Reading an antibody Fv against a Bacteroidales DUF3244 domain-containing protein

The target is a DUF3244 domain-containing protein from Bacteroidales, and the binder is an antibody Fv. H: marks its heavy chain and L: its light chain; residues without a prefix belong to the target. Numbering runs sequentially along each chain as shown.

Target sequence: MSILSAITIQKKEESNPITLEGDLQAGSIRKGGNDVTAEVQGNVIVVQFHKDVGNLLVLLNNSMCDTVFQMTVNTSEQTQVYIPLSGLPSGMYTITFSNNFGTLNGNFEI

Starting design: VH: EVQLQQSGPELEKPGASVKISCMASGYTFTDYFMNWVKQSNGKSLEWIGNIYPKSGDTRYNQKFKDKATLTVDKSSSTAYMQLKSLTSEDSAVYYCARGGGISGSALLMDYWGQGTSVTVSS VL: DIVMTQSPATLSVTPGDRVSLSCRASQSILDFLHWYQQKSHESPRLLIKYASESVIPSRFSGSGSGSDFTLSINSVEPEDVGVYYCQNFYSDPVTFGSGTKLEIK

No binding has been measured for anything described here: the structures and the effects of every mutation are computed predictions.

The first mutant is L:F32L / L:D31N, in the first light-chain loop. In the starting design L:Phe32 packs against target Val44, Tyr82, Ile83 and Pro84, while L:Asp31 has no steady contact. Predicted outcome: gain of affinity, so both mutations are carried forward. L:Leu32 keeps only Pro84, and L:Asn31 lightly touches Tyr82. Fewer contacts do not explain a gain; removing the negative charge at L:31 may help, but the two changes are not separated.

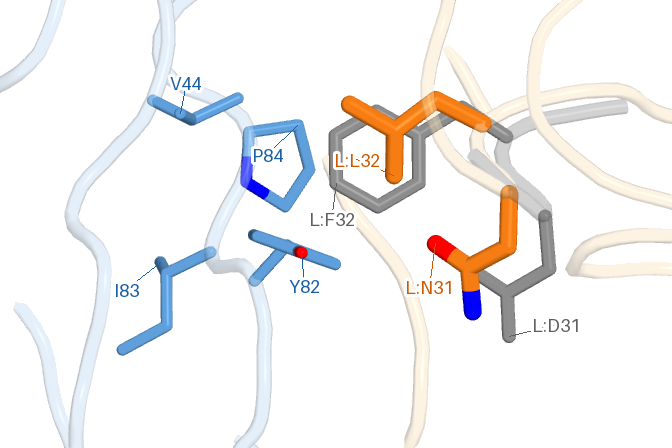
L:F32L and L:D31N, with the old side chains gray, the new ones orange and target Val44, Tyr82, Ile83 and Pro84 blue. The close-ups each come from a single predicted structure, whose polar contacts are dashed; the discussion ignores those that don't recur across predictions.

Next comes H:R59W, in the second heavy-chain loop. H:Arg59 packs along target Gly87, Leu88 and Pro89, and its side chain hydrogen-bonds to the backbone of Leu88. Against the best design so far, the mutant loses heavily on predicted affinity and is dropped. The model gives no reliable placement for H:Trp59, so there are no new contacts to read. The bulk of tryptophan may be hard to fit here, but that is only a guess.

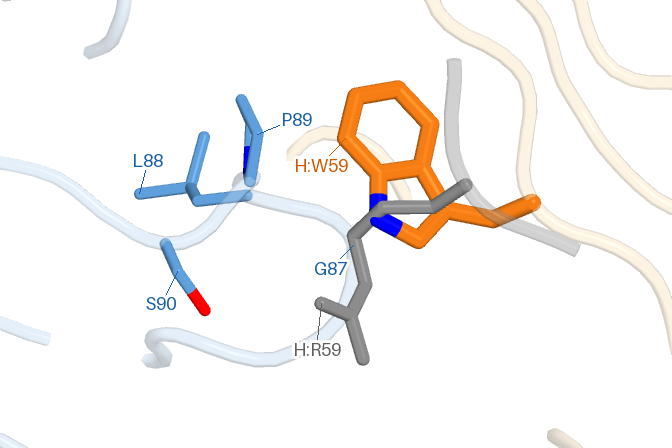
H:R59W beside target Gly87, Leu88, Pro89 and Ser90.

The following mutant joins H:F33L to L:F89L. H:Phe33 packs on target Val68, Leu88 and Pro89; L:Phe89 packs on Pro84. With both mutations, this binder is predicted to grip the target far worse, and the best design so far stands. H:Leu33 retains only a light touch on Leu88, and L:Leu89 swaps its packing for a backbone hydrogen bond to Ser86. H:Tyr52 gains a hydrogen bond to Asp66 but loses Val68. Leucine probably fills less space than phenylalanine at both sites, though the pair hides which loss matters more.

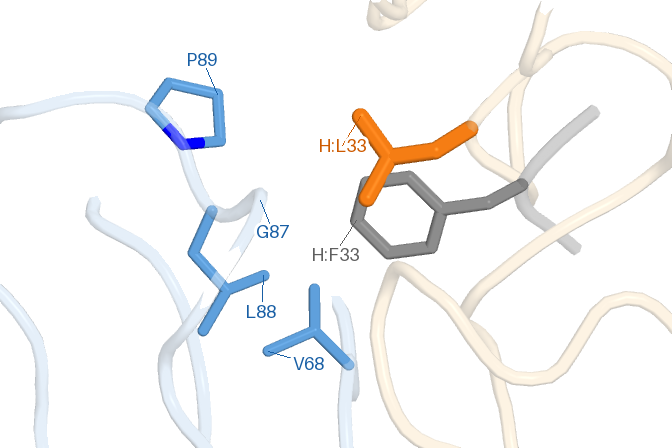
H:F33L beside target Val68, Gly87, Leu88 and Pro89.

H:F33Y / H:K54S / H:L107Y changes all three heavy-chain loops. H:Phe33 sits on Val68, Leu88 and Pro89, H:Lys54 forms a salt bridge with target Asp66, and H:Leu107 packs on Ser86 and Gly87. Predicted binding affinity following these mutations turns out far lower, and none is kept. The mutant's position on the target is too uncertain to interpret. Losing the lysine's charge opposite Asp66 is one plausible cost among three changes.

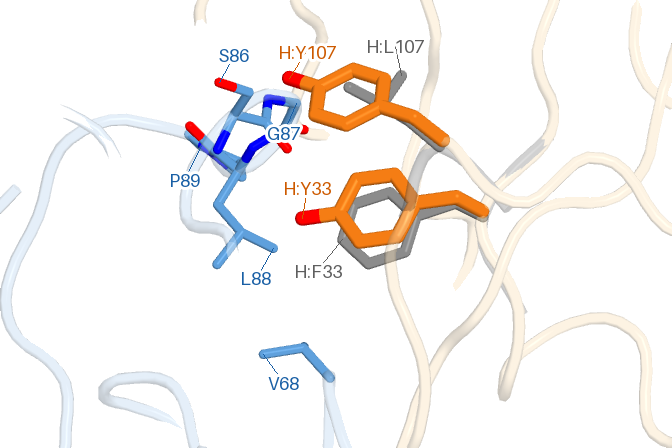
H:F33Y and H:L107Y, with the mutant laid onto the earlier design's pose, near target Val68, Ser86, Gly87, Leu88 and Pro89.

H:I102S / L:Y90L pairs the third loops of the two chains. H:Ile102 brushes target Gln70; L:Tyr90 packs on Val44 while its backbone hydrogen-bonds to Asn43 and Ser86. The mutant is predicted to engage the target about as strongly as the best design so far, which stays in place. H:Ser102 lightly touches Thr67 and Gln70. L:Leu90 keeps both backbone bonds but packs on Asn43 instead of Val44. These modest shifts fit a neutral result, though opposing effects could also cancel.

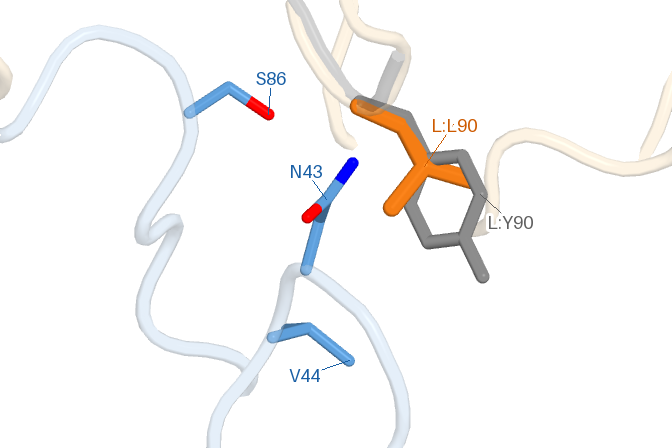
L:Y90L beside target Asn43, Val44 and Ser86.

L:Y90L is then tried alone, replacing the same tyrosine with its Val44 packing and its backbone bonds to Asn43 and Ser86. Predicted outcome: gain of affinity, and L:Leu90 joins the best design so far. The backbone bonds again survive, with packing moved to Asn43, while H:Ala106 loses its packing on Gly87. The smaller leucine may simply suit this spot better. Set beside the previous mutant, this suggests that H:I102S cancels the benefit.

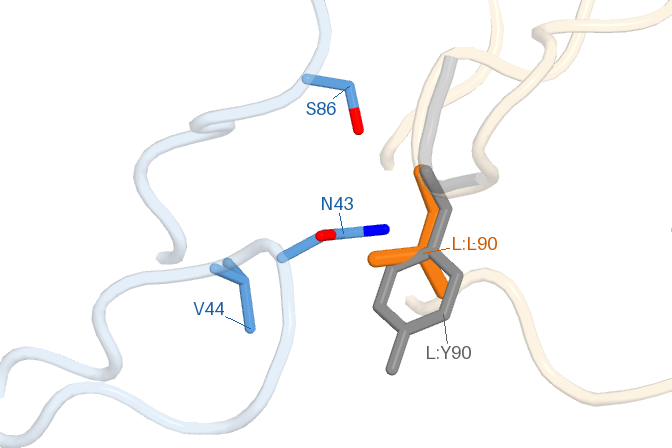
L:Y90L as a single mutation, with target Asn43, Val44 and Ser86.

H:G101T / H:I102D / L:F89L follows. H:Gly101 and H:Ile102 pair backbone to backbone with target Phe69 and Thr67, H:Ile102 also packs on Thr67, and L:Phe89 covers Pro84. Against the best design so far, the mutant loses on predicted affinity and is set aside. H:Thr101 packs on Val68 and shifts its backbone pairing to Gln70; H:Asp102 barely reaches Gln70; L:Leu89 bonds through its backbone to Ser86. A charged aspartate likely replaces isoleucine's greasy packing poorly, but the three effects are entangled.

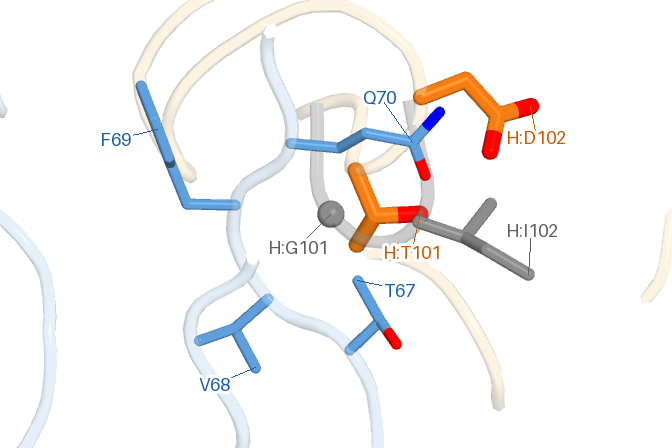
H:G101T and H:I102D beside target Thr67, Val68, Phe69 and Gln70.

H:S103H / H:L107K / L:L32F comes next. H:Ser103 brushes target Gln70, H:Leu107 packs on Ser86 and Gly87, and L:Leu32 packs on Pro84. With these mutations, this binder is predicted to grip the target far worse, and the best design so far is unchanged. The complex has no dependable modelled arrangement, so new contacts cannot be assigned. Putting a charged lysine where leucine packs is a likely contributor, unproven in this trio.

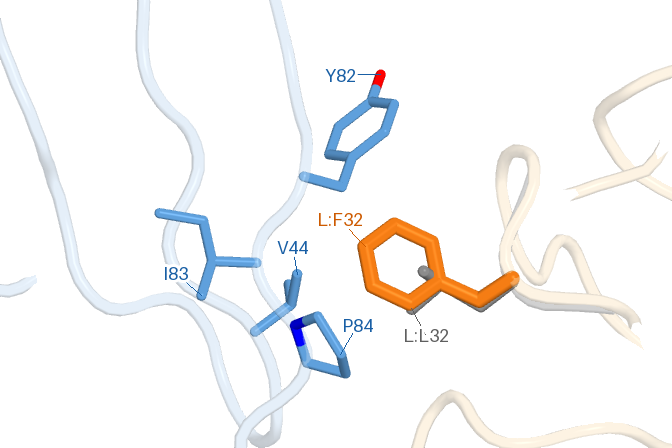
L:L32F, with the mutant laid onto the earlier design's pose, near target Val44, Tyr82, Ile83 and Pro84.

H:G101M / H:G104L / H:A106Y enlarges three small residues in the third heavy-chain loop. H:Gly101 pairs with the backbone of Phe69, H:Gly104 skims Val68, Phe69 and Gln70, and H:Ala106 lies lightly against Val68, Ser86, Gly87 and Leu88. Predicted binding affinity following the change turns out far lower, and all three mutations are discarded. Again the model cannot place the mutant with confidence. So much added bulk may crowd a close-fitting loop.

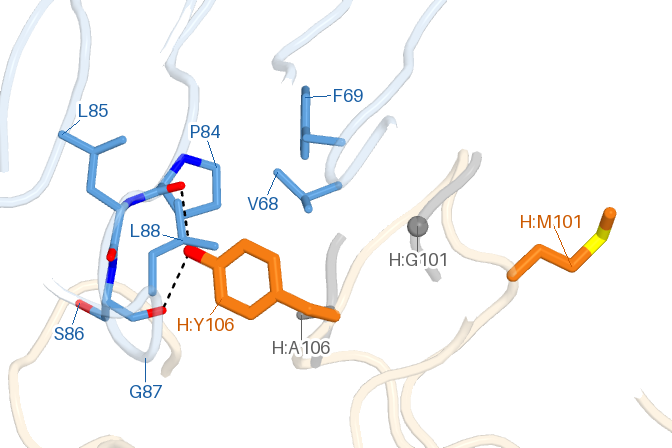
H:A106Y and H:G101M near target Val68, Phe69, Pro84, Leu85, Ser86, Gly87 and Leu88.

H:G104A tests one of those sites alone, where glycine lightly touches target Val68, Phe69 and Gln70. The mutant is predicted to engage the target far less strongly than the best design so far, which is retained. H:Ala104 still grazes Val68 and Phe69 but loses Gln70, while L:Phe89 gains a backbone hydrogen bond to Ser86. The contacts do not account for so large a drop.

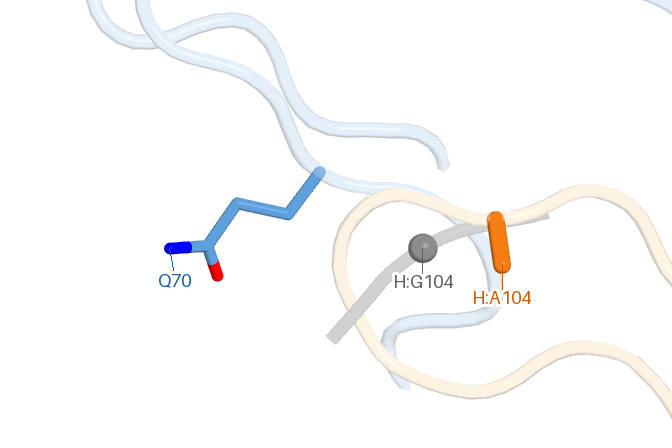
H:G104A beside target Gln70.

H:Y52L / H:L107F / L:F89L alters residues on both chains. H:Tyr52 packs on target Asp66 and Val68, H:Leu107 on Ser86 and Gly87, and L:Phe89 on Pro84. Predicted outcome: a large loss of affinity, with no mutation carried forward. H:Leu52 only grazes Asn62, Asp66 and Val68; H:Phe107 keeps its predecessor's contacts; L:Leu89 trades packing for a backbone bond to Ser86. The weaker coverage by H:Leu52 and L:Leu89 may matter, but neither is isolated.

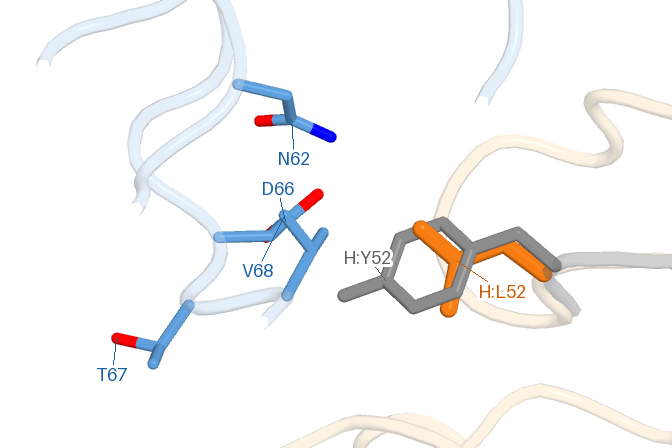
H:Y52L beside target Asn62, Asp66, Thr67 and Val68.

L:L32F stands alone this time, replacing the leucine that packs on target Pro84. Against the best design so far, the mutant loses on predicted affinity, and L:Leu32 stays. L:Phe32 actually gains packing on Val44 and Tyr82 while keeping Pro84. Elsewhere, H:Arg59 loses Pro89, L:Leu30 loses Val44 and L:Leu90 loses Asn43. The larger ring may disturb its neighbours enough to outweigh its own contacts.

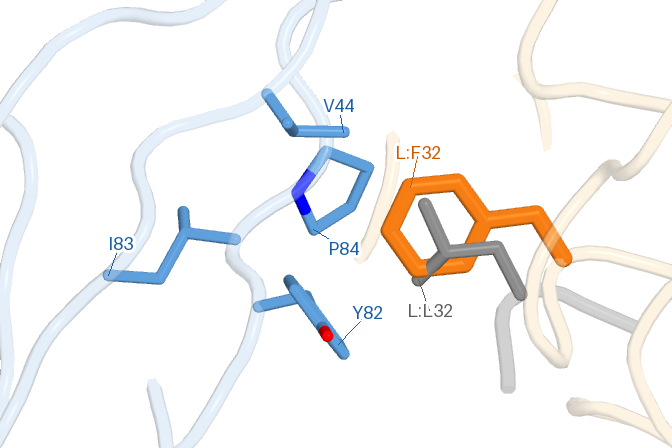
L:L32F beside target Val44, Tyr82, Ile83 and Pro84.

H:S105G strips the side chain from a serine that packs on target Phe69. With it, this binder is predicted to grip the target worse, so the serine remains. H:Gly105 only skims Val68 and Phe69. H:Tyr52 gains a hydrogen bond to Asp66, H:Lys54 reaches Met64 and H:Ala106 packs on Gly87, yet these do not rescue the prediction. The lost side-chain packing is a reasonable explanation.

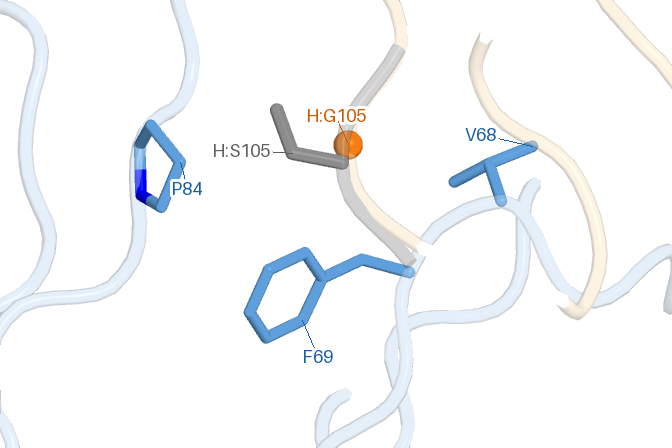
H:S105G beside target Val68, Phe69 and Pro84.

H:G101Y puts a large aromatic residue where glycine pairs with the backbone of target Phe69. Predicted binding affinity following the mutation turns out far lower, and glycine is kept. H:Tyr101 packs on Thr67 and Val68 and moves its backbone pairing to Gln70, while H:Tyr52 loses Val68 and H:Ser105 loses Phe69. Its bulk probably displaces those neighbours.

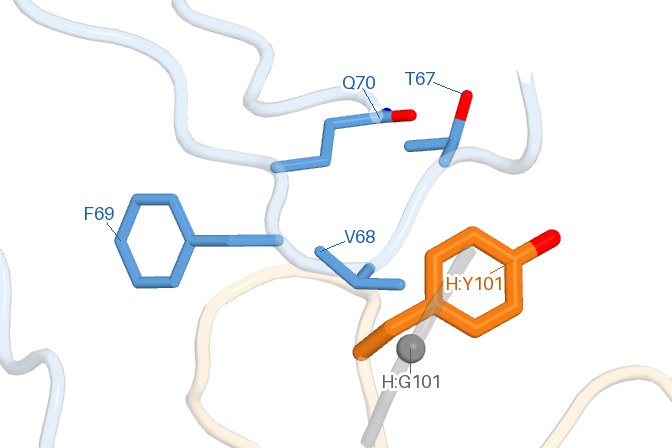
H:G101Y beside target Thr67, Val68, Phe69 and Gln70.

H:Y52T / H:G101I / L:L90Y combines a smaller residue with two larger ones. H:Tyr52 packs on Asp66 and Val68, H:Gly101 pairs with Phe69, and L:Leu90 packs on Asn43 with backbone bonds there and to Ser86. The mutant is predicted to engage the target far less strongly than the best design so far, and is rejected. H:Thr52 has no steady contact, H:Ile101 packs on Thr67, Val68 and Phe69 but pairs with Gln70, and L:Tyr90 returns to Val44. The short threonine likely leaves Asp66 uncovered, though the losses cannot be apportioned.

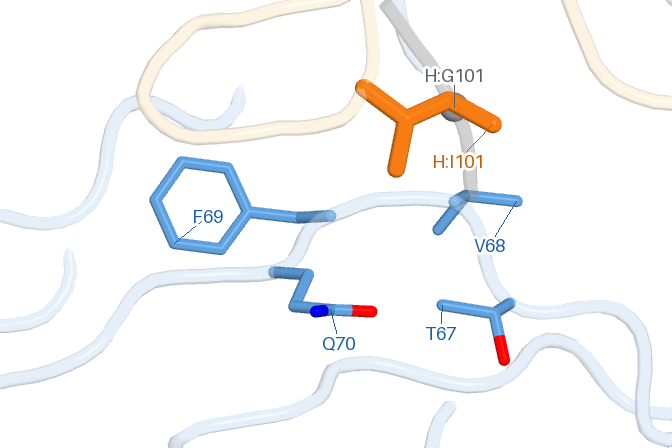
H:G101I beside target Thr67, Val68, Phe69 and Gln70.

H:Y52K / H:D57G / L:L32F starts from H:Tyr52 on target Asp66 and Val68, H:Asp57 on Pro89, and L:Leu32 on Pro84. Predicted outcome: gain of affinity, and all three mutations enter the best design so far. H:Lys52 keeps the tyrosine's packing and adds a salt bridge to Asp66 and a side-chain hydrogen bond to the backbone of Thr67. H:Gly57 barely touches Pro89; L:Phe32 covers Val44, Tyr82 and Pro84. H:Lys54 gives up its own salt bridge. Lysine's charge opposite Asp66 is a plausible source of the gain, but the credit remains shared.

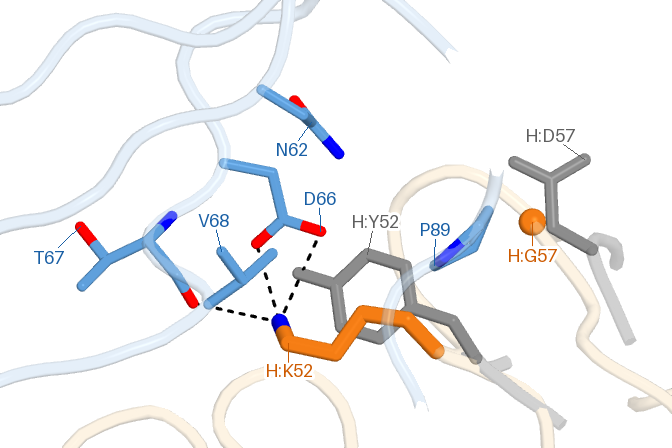
H:Y52K and H:D57G beside target Asn62, Asp66, Thr67, Val68 and Pro89.

H:R59F returns to the arginine that packs on target Gly87 and Leu88 and hydrogen-bonds to the backbone of Leu88 and to Ser90. Against the best design so far, the mutant wins on predicted affinity and replaces it. H:Phe59 gives up those polar bonds but packs on Gly87, Leu88 and Pro89. H:Ser55 now packs on Met64 and Asp66, and L:Phe89 gains a backbone bond to Ser86 as L:Leu90 and L:Ser91 lose theirs. A flat, greasy ring probably suits Leu88 and Pro89.

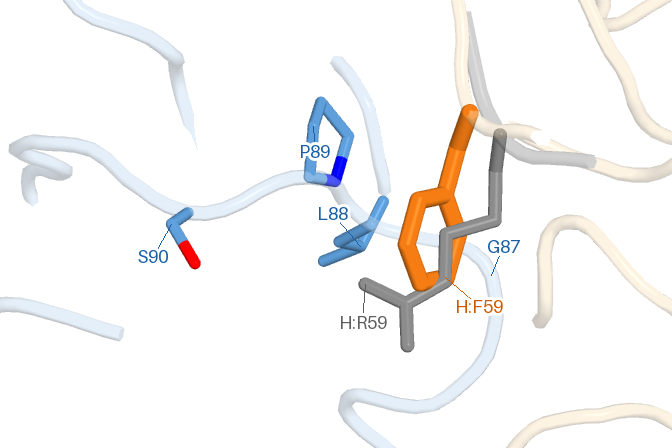
H:R59F beside target Gly87, Leu88, Pro89 and Ser90.

H:G104N revisits the glycine that skims target Val68, Phe69 and Gln70. With it, this binder is predicted to grip the target about the same, so glycine stays. H:Asn104 packs on Phe69, but that added contact brings no clear predicted benefit.

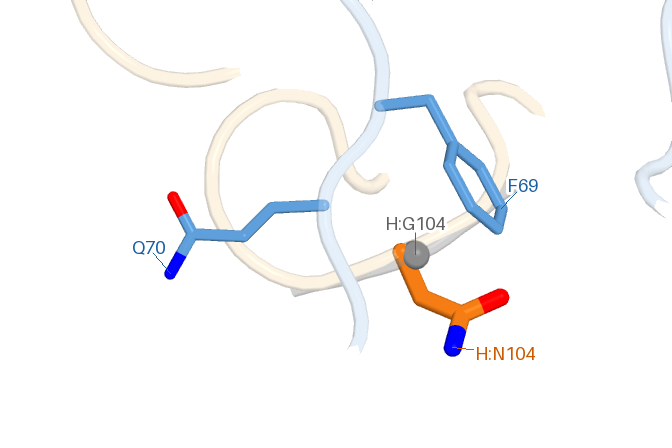
H:G104N beside target Phe69 and Gln70.

The overall best is therefore the H:R59F mutant, which also carries H:Y52K, H:D57G, L:D31N and L:Y90L, with L:32 back to phenylalanine. It is predicted to bind far better than the starting design, and its modelled interface is confident.

Final design: VH: EVQLQQSGPELEKPGASVKISCMASGYTFTDYFMNWVKQSNGKSLEWIGNIKPKSGGTFYNQKFKDKATLTVDKSSSTAYMQLKSLTSEDSAVYYCARGGGISGSALLMDYWGQGTSVTVSS VL: DIVMTQSPATLSVTPGDRVSLSCRASQSILNFLHWYQQKSHESPRLLIKYASESVIPSRFSGSGSGSDFTLSINSVEPEDVGVYYCQNFLSDPVTFGSGTKLEIK

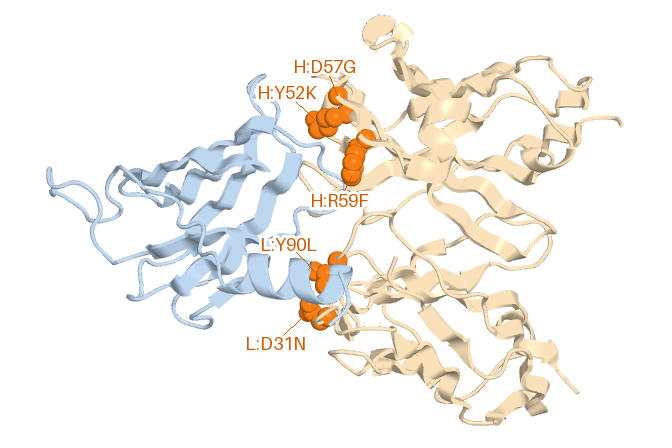
The whole final complex, with the target pale blue, the binder pale orange and the side chains that differ from the start shown as orange spheres.

For this target, the predictions favor a positive charge facing Asp66. H:Lys52 fills that role, though its gain came in company; the smaller, uncharged leucine and threonine appeared only in failing combinations. At H:59, phenylalanine over Gly87, Leu88 and Pro89 is favored, but tryptophan is not, so aromaticity alone is no guarantee.

H:101 should stay glycine, pairing through its backbone with Phe69 and Gln70. Tyrosine alone is predicted to be very costly, and threonine, methionine and isoleucine all sit in losing groups. H:104 is less simple: alanine fares far worse, asparagine is neutral in a later background, and contacts do not explain the difference. Keep H:Ser105 over glycine, and prefer H:Ile102, since serine appears to cancel a gain.

Greasy residues are the safer choice at H:33, H:107 and L:89, where Phe33, Leu107 and Phe89 cover Val68, Leu88, Ser86, Gly87 and Pro84. Their replacements failed only in groups, so that advice is provisional. At L:90, leucine is favored over tyrosine. L:32 depends on its surroundings: phenylalanine loses alone but belongs to the final design. Above all, avoid bulk in the tight third heavy-chain loop, and do not count contacts as if each one guaranteed affinity.